Binder design against a DUF3885 domain-containing protein

The target is a DUF3885 domain-containing protein from Cytophagales.

Target sequence: MTVYPSKEWNKAQLKQHLIVIDHHLHEAAFNRNAPYTNVTQSLFIELLSLEGDLLQQAEQAGKRIDFLDEVGSNGKIQDITSLIYSMRQSVYNFNANRHTHENITVLVPDLNHFYGAGNGYFPNGLFFVCDHEDELAFFVGQDRIYFYRHLVRAFNEARTYLLATLNEQ

Starting minibinder sequence: MTEDKLERIFEVAEELLELANQGMPYSELARIAQRKIRKILSPNERVIVELRPKRGNNLVFIV

Structure prediction before any mutation:
């Protein structure tokens, strides 16, 4: 996977990226009663990538989105920005879970989800804790991210900052 | 994920690659991928299948 150098977006690029992310965040697939399907998974994976790019833009413009509320910290995860970067990379961290033969690659990602509050073990043996009845959690390995408290909040904070920055110019 | 399941997934992926090379549309390939690979997987298992056809863009299926 190639990590593109982060070129600063112009105003039109920013607005387009914000529209796409906002559309994904309002997909019916993320509603409480929606069945969890491969579409939900695909939207989540794309959101990690798109929000990672957005957070990189915010940091380059002067504001790293760095809240920690219920972000599971470890040696590499320090805030919501590092969480999103780490999870995006882990979806495509392929050495242990990647199987390639000629023109075919099969990836066995370690993805899980949980709606609501509770704890337990996923079938792969990972212990999880989720704290909120009205929340959807996604897991990439041991890393947890909440849809509303983390993905929506990070988007809103980055959008508010970046739009304000463009208006000052 | 067992080696037996992985081999069966590759067999379906080879079929999909051949159909893609014959021009089958992505939406039909995705339907076949869901139907055939879901039968191999446990309910909690997920895979991403990437195909590199002779021409065009790589194809990605999340099952």
């Amino acid at each position: 996977m190639t990590v593109y150098p982060s070129k600063e977006w112009n105003k039109a690029q920013l607005k387009q990226h914000l529209i796409v992310i906002d559309h994904h965040l309002h997909e019916a697939a993320f509603n409480r009663n929606a069945p969890y399907t491969n579409v939900t998974q695909s939207l989540f994976i794309e959101l990690l990538s798109l929000e990672g790019d957005l957070l990189q833009q915010a940091e380059q413009a002067g504001k790293r989105i760095d809240f920690l509320d219920e972000v599971g910290s470890n040696g590499k995860i320090q805030d919501i920005t590092s969480l999103i970067y780490s999870m995006r990379q882990s979806v495509y961290n392929f050495n242990a879970n990647r199987h390639t033969h000629e023109n075919i690659t099969v990836l066995v990602p370690d993805l899980n989800h949980f709606y609501g509050a509770g704890n337990g073990y996923f079938p792969n043996g990972l212990f999880f804790v989720c704290d909120h009845e009205d929340e959807l959690a996604f897991f990439v390995g041991q890393d947890r991210i909440y849809f509303y408290r983390h993905l929506v909040r990070a988007f809103n904070e980055a959008r508010t900052y970046l739009l304000a920055t463009l208006n000052e110019q | 994920m067992t080696e037996d399941k992985l081999e069966r997934i590759f067999e379906v992926a080879e079929e999909l690659l051949e159909l893609a090379n014959q021009g089958m549309p992505y939406s039909e390939l995705a339907r076949i991928a869901q139907r055939k690979i879901r039968k191999i997987l446990s309910p909690n298992e997920r895979v991403i299948v990437e195909l590199r056809p002779k021409r065009g863009n790589n194809l990605v299926f999340i099952v």

All structures here are computer models, and the effects on binding are predicted from them rather than measured.

1. Problem: Binder Leu17, in the first helix, and Leu51, in the first strand, both rest against target Ile104. Is the variant with L17F and L51R predicted to bind more tightly than the parent sequence, meaning the best design so far? Solution: No, predicted binding is weaker, and the candidate cannot be placed reliably on the target. A bulky ring and a charged side chain may disturb the hydrophobic cover over Ile104, though their effects cannot be separated.

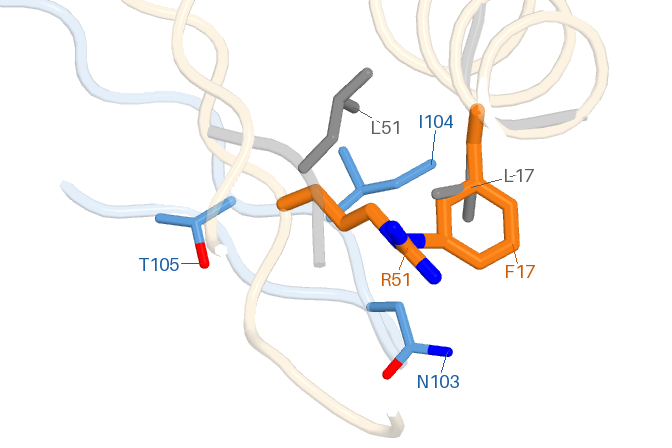
L17F and L51R overlaid on the parent pose near target Asn103, Ile104 and Thr105, with old side chains gray, new ones orange and target residues blue. These views use one predicted model apiece and draw its polar contacts as dashes; the text counts only contacts that most of the models share.

2. Problem: Binder Phe10, in the first helix, lies against target His99, His101, Ile104 and Val106. How would binding shift if the binder took on F10E? Solution: It is predicted to weaken. No dependable pose emerges. Glutamate probably loses the ring's broad contact and brings a charge beside two nonpolar side chains.

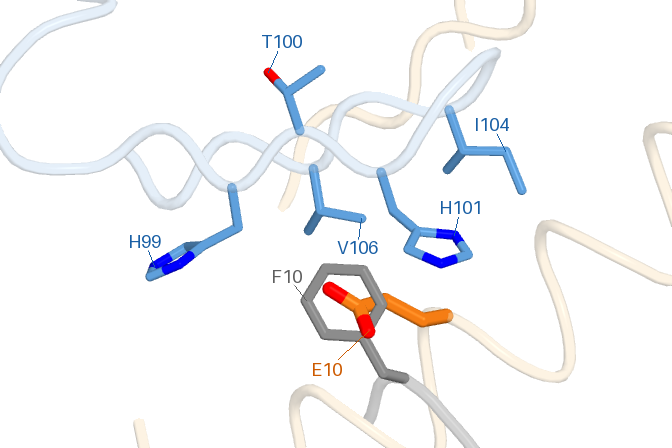
F10E with target His99, Thr100, His101, Ile104 and Val106.

3. Problem: Is F10D, which puts aspartate in place of the same ring among the target's histidines, Ile104 and Val106, predicted to be an improvement? Solution: No, a predicted step backward, again with an uncertain pose. Both acids fare poorly, suggesting that the nearby histidines do not compensate for lost hydrophobic contact.

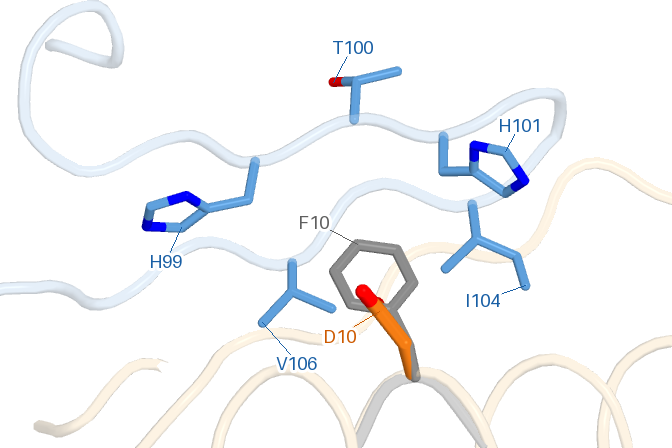
F10D overlaid on the parent pose near target His99, His101, Ile104 and Val106.

4. Problem: What would you expect if L51Y alone replaced the binder strand leucine that touches target Ile104? Solution: Expect weaker binding, likely. The model finds no convincing placement. Tyrosine, like arginine, is larger and more polar than leucine, so this spot may prefer a compact aliphatic side chain.

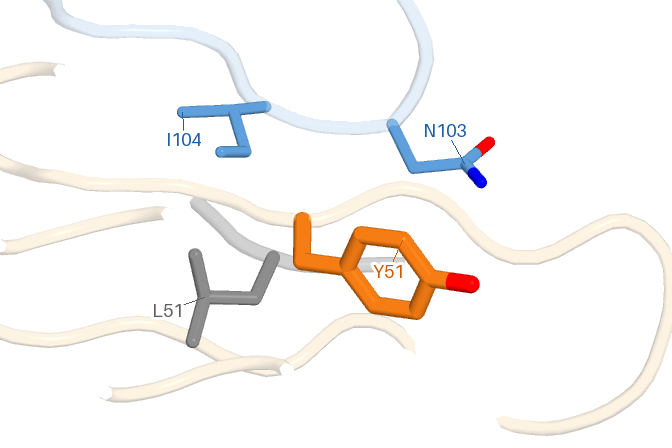
L51Y overlaid on the parent pose near target Asn103 and Ile104.

5. Problem: Binder Val49, in the first strand, only grazes target Thr105 and Val106. Would V49P be expected to raise or lower binding? Solution: Lower it, most likely, and the bound arrangement becomes uncertain. Proline lacks a backbone NH and fits poorly within a strand. It may distort the stretch where binder Ile48 and Glu50 form backbone hydrogen bonds with target Leu107 and Thr105.

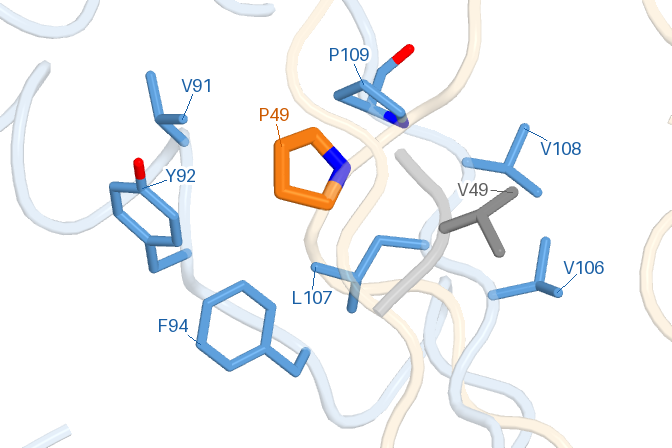
V49P overlaid on the parent pose near target Val91, Tyr92, Val106 and Leu107.

6. Problem: Binder Leu6, early in the first helix, contacts target His99 and Val106. Is the L6I variant predicted to bind more tightly? Solution: No, predicted binding is essentially unchanged, and the parent sequence stays. Ile6 keeps only His99. Binder Phe10 gains contact with target Thr100, while binder Arg46 trades its hydrogen bond to the target's Leu111 backbone for one to target Ser42. These small changes may offset each other.

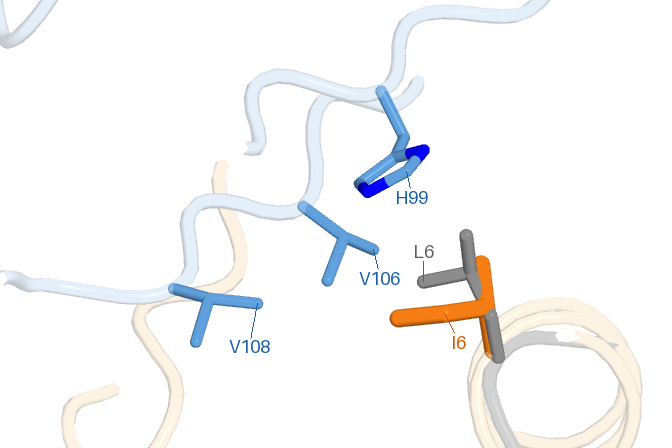
L6I with target His99, Val106 and Val108, the old binder overlaid on the new pose.

7. Problem: How would binding shift if L6M put methionine in that leucine's place against target His99 and Val106? Solution: It would probably not shift, and the replacement is not kept. Met6 holds both contacts, although binder Arg46 loses its bond to target Leu111. Position 6 seems to accept several similarly sized hydrophobic residues.

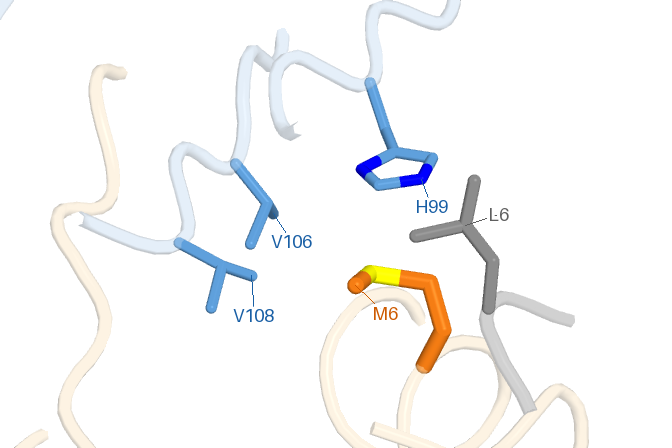
L6M with target His99, Val106 and Val108.

8. Problem: Binder Arg46, in the loop before the first strand, touches target Tyr36 and Gln41 and hydrogen bonds to the backbone of target Leu111. Is R46T predicted to be an improvement? Solution: Yes, a large predicted improvement, and this candidate becomes the parent sequence. Thr46 both touches and hydrogen bonds to Gln41. Target Asn38 also gains packing and a hydrogen bond from binder Arg38, plus a backbone hydrogen bond with binder Pro43. The short polar side chain probably lets the loop settle against this target helix.

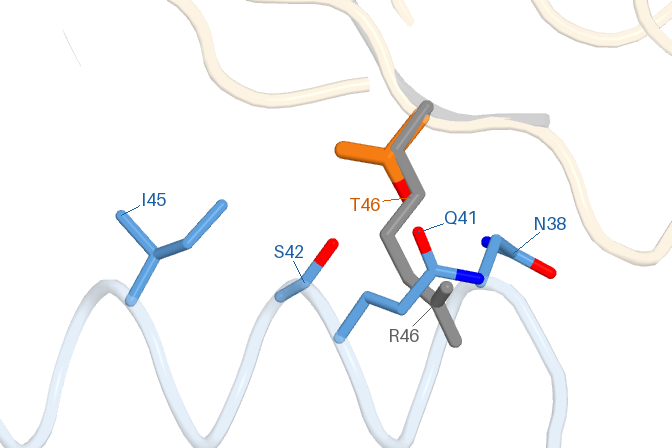
R46T with target Asn38, Gln41, Ser42 and Ile45, the old binder overlaid on the new pose.

9. Problem: Binder Ile9, in the first helix, leans on target Val106. What would you expect from I9W? Solution: Expect much weaker binding. The candidate has no trustworthy pose. Tryptophan is probably too large for the space between the binder helix and the target strand.

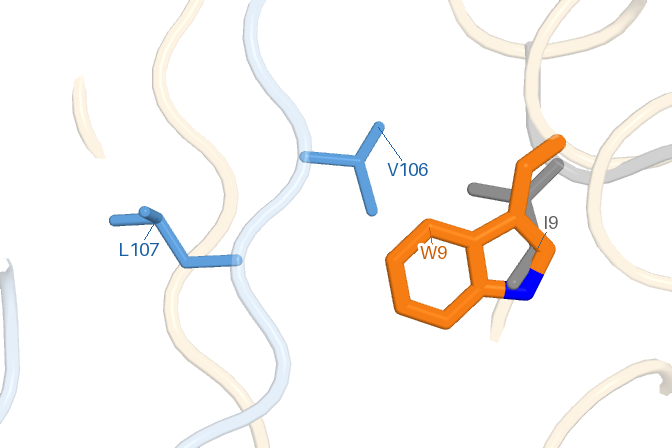
I9W overlaid on the parent pose near target Val106 and Leu107.

10. Problem: In the current parent sequence, binder Val47 in the first strand only brushes the target from Val106 to Pro109. Would V47I be expected to raise or lower binding? Solution: Raise it, most likely, and the replacement is carried forward. Ile47 makes firmer contact with Val106. Its extra carbon may fill a small gap while preserving the beta branching that suits a strand.

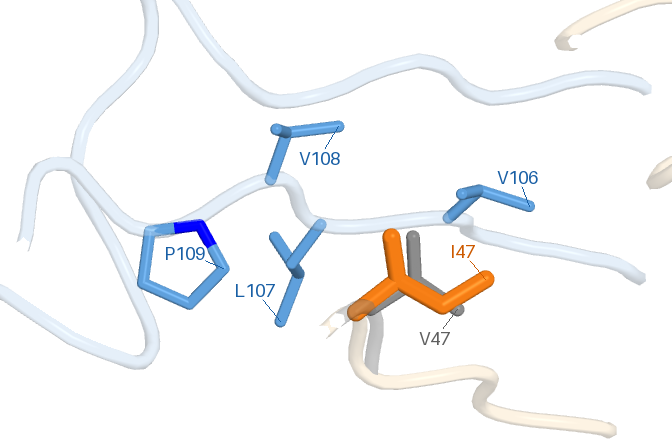
V47I with target Val106, Leu107, Val108 and Pro109.

11. Problem: Binder Phe10 covers target His99, His101, Ile104 and Val106, and binder Glu50 pairs its backbone with target Thr105. Is the variant with F10W and E50D predicted to bind more tightly? Solution: No, predicted binding is far weaker. Trp10 keeps the old contacts and adds target Thr100, and Asp50 keeps the backbone bond, but binder Ile47 loses Val106. The larger ring may shift the binder, or aspartate may suit the strand less well. Neither replacement is tested alone.

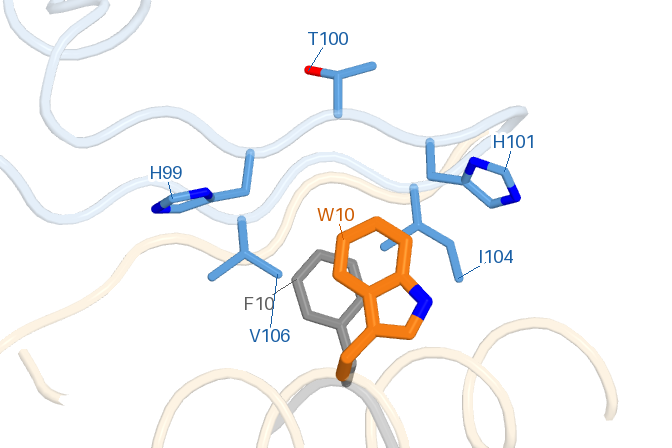
F10W with target His99, Thr100, His101, Ile104 and Val106.

12. Problem: Binder Leu6 still meets target His99 and Val106. How would binding shift with L6M, now that the parent sequence carries R46T and V47I? Solution: It would probably stay about level, so leucine remains. Met6 preserves both contacts, and binder Arg52 gains a hydrogen bond to the backbone of target Glu102 without evident benefit. Methionine again appears to do the same job as leucine.

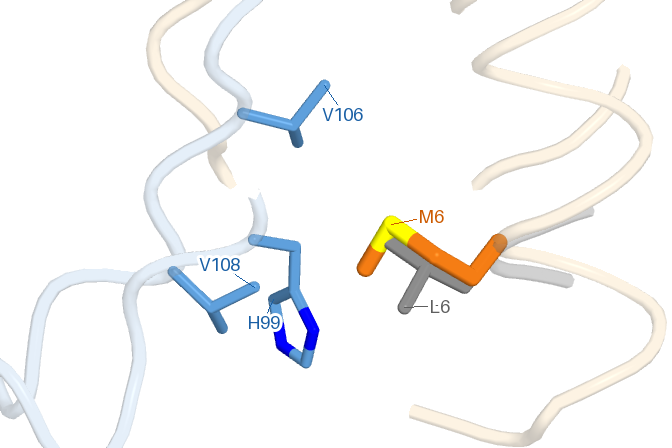
L6M in the updated binder, with target His99, Val106 and Val108.

13. Problem: Binder Pro43, in the loop before the first strand, shares a backbone hydrogen bond with target Asn38. Is P43G predicted to be an improvement? Solution: No, a predicted step backward. Gly43 has no lasting contact with the target, and binder Ile48 loses target Pro109. Glycine's flexibility may loosen the loop and the strand after it.

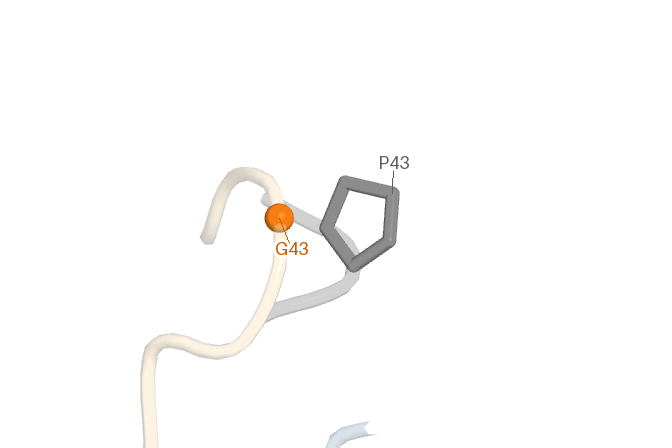
P43G, with no target residue close enough to be drawn.

14. Problem: Binder Ile9 touches target Val106, and binder Pro43 bonds through its backbone to target Asn38. What would you expect from I9T together with P43D? Solution: Expect stronger binding, probably, and both replacements enter the parent sequence. Thr9 and Asp43 keep those contacts, while binder Ile47 loses Val106, so the contacts do not explain the gain. Threonine is compact and aspartate is less flexible than glycine, but neither can be credited alone.

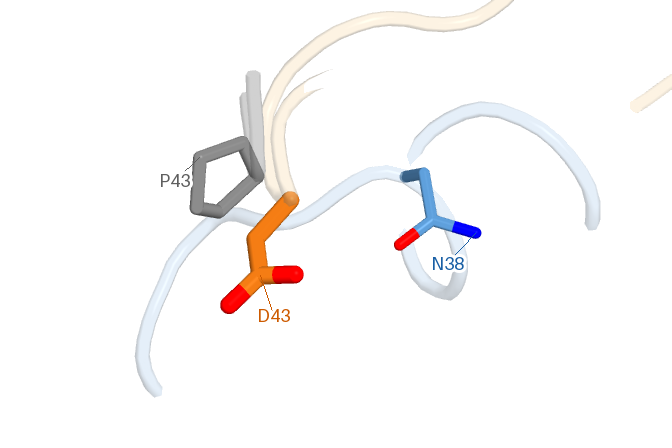
P43D with target Asn38.

15. Problem: Binder Ala13, in the first helix, sits against target Ile104, and binder Arg38, in the second helix, lies along target Asn38. Would A13Y with R38Q be expected to raise or lower binding? Solution: Lower it sharply, most likely. Tyr13 still touches Ile104, but Gln38 makes no steady contact. Binder Ile47 and Val49 gain target Val106, and binder Ile48 gains target Ile45, yet the candidate still falls behind. Crowding at position 13, the lost arginine contact or both could be responsible.

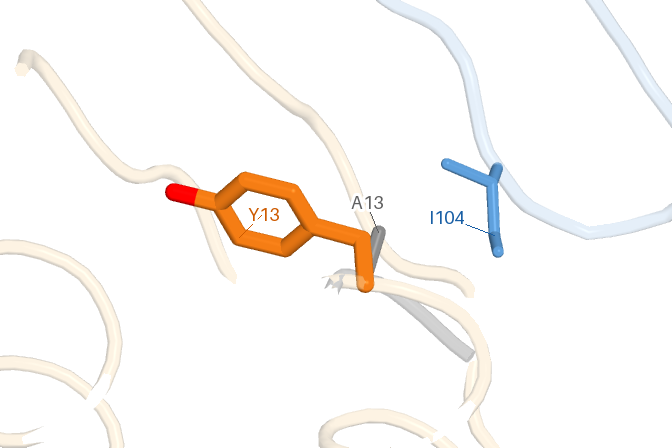
A13Y with target Ile104.

16. Problem: Binder Ile48 nestles against target Val91, Tyr92, Leu107 and Pro109, while binder Val49 only skims target Thr105 and Val106. Is the variant with I48V and V49I predicted to bind more tightly? Solution: No, predicted binding is much weaker. Val48 retains Tyr92 and Leu107, including the backbone bond to Leu107, but loses Val91 and Pro109. Ile49 remains marginal. An underfilled hydrophobic patch at position 48 is a plausible cause, though this pair does not isolate it.

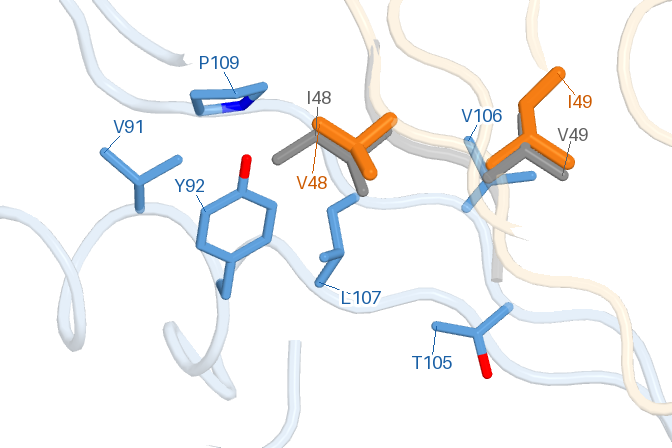
I48V and V49I with target Val91, Tyr92, Val106, Leu107 and Pro109.

17. Problem: Binder Thr46 touches target Gln41 and hydrogen bonds to it and to the backbone of target Asn38. Binder Arg52, just past the first strand, contacts target Asn103 and pairs with its backbone. How would binding shift with T46K and R52T? Solution: It is predicted to weaken greatly. Lys46 touches Asn38 and Gln41 but forms neither hydrogen bond, whereas Thr52 keeps both interactions with Asn103. Together with the earlier result for arginine, this suggests that long basic side chains suit position 46 poorly, although R52T may contribute.

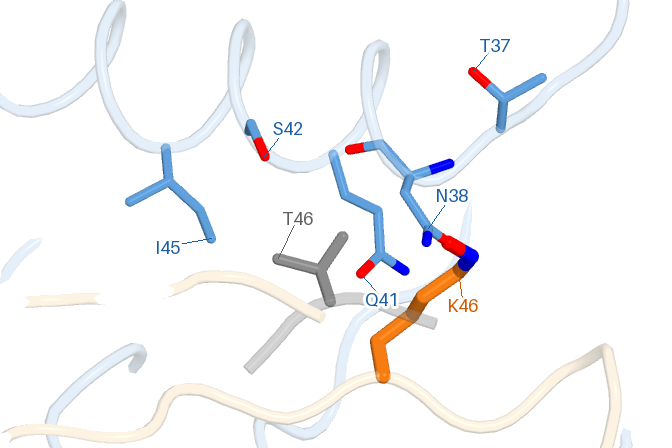
T46K with target Thr37, Asn38, Gln41, Ser42 and Ile45.

The best design overall is candidate 14, which carries I9T, P43D, R46T and V47I. Its modelled interface is confident, and it is predicted to bind far better than the starting binder.

Final sequence: MTEDKLERTFEVAEELLELANQGMPYSELARIAQRKIRKILSDNETIIVELRPKRGNNLVFIV

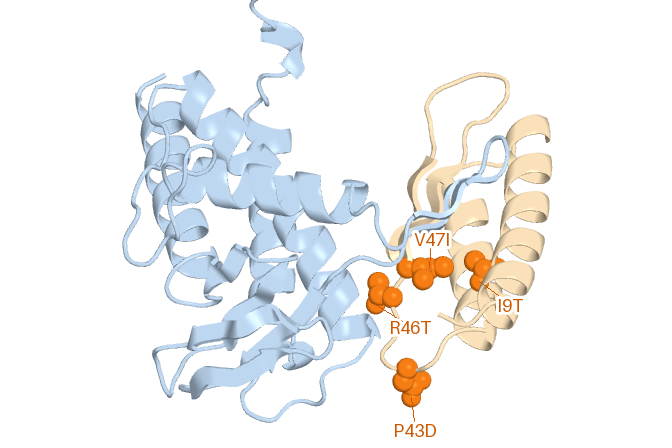
The final complex, with the target pale blue, the binder pale orange and side chains that differ from the start shown as orange spheres.

The predictions favor a binder that pairs a strand with the target's backbone and covers the hydrophobic side chains alongside. Binder Ile48, Glu50 and Arg52 bond to the backbones of target Leu107, Thr105 and Asn103, and Glu50 also forms a salt bridge with target Arg98 in the final model. Isoleucine is favored at position 48, where it reaches target Val91, Tyr92 and Pro109, and also at 47, although its Val106 contact there does not persist.

Over target His99, His101, Ile104 and Val106, the favored binder residues are phenylalanine at 10, a medium hydrophobic residue at 6, compact side chains at 9 and 13, and leucines at 17 and 51. Near target Asn38 and Gln41, the clearest preference is for a short hydrogen-bonding threonine at 46, accompanied by Arg38 and Asp43.

The predictions argue against acids at 10, tryptophan at 9, tyrosine at 51, proline at 49, glycine at 43 and long basic side chains at 46. Larger rings at 10, 13 or 17, valine at 48 and glutamine at 38 also look unfavorable, but that evidence comes only from paired replacements.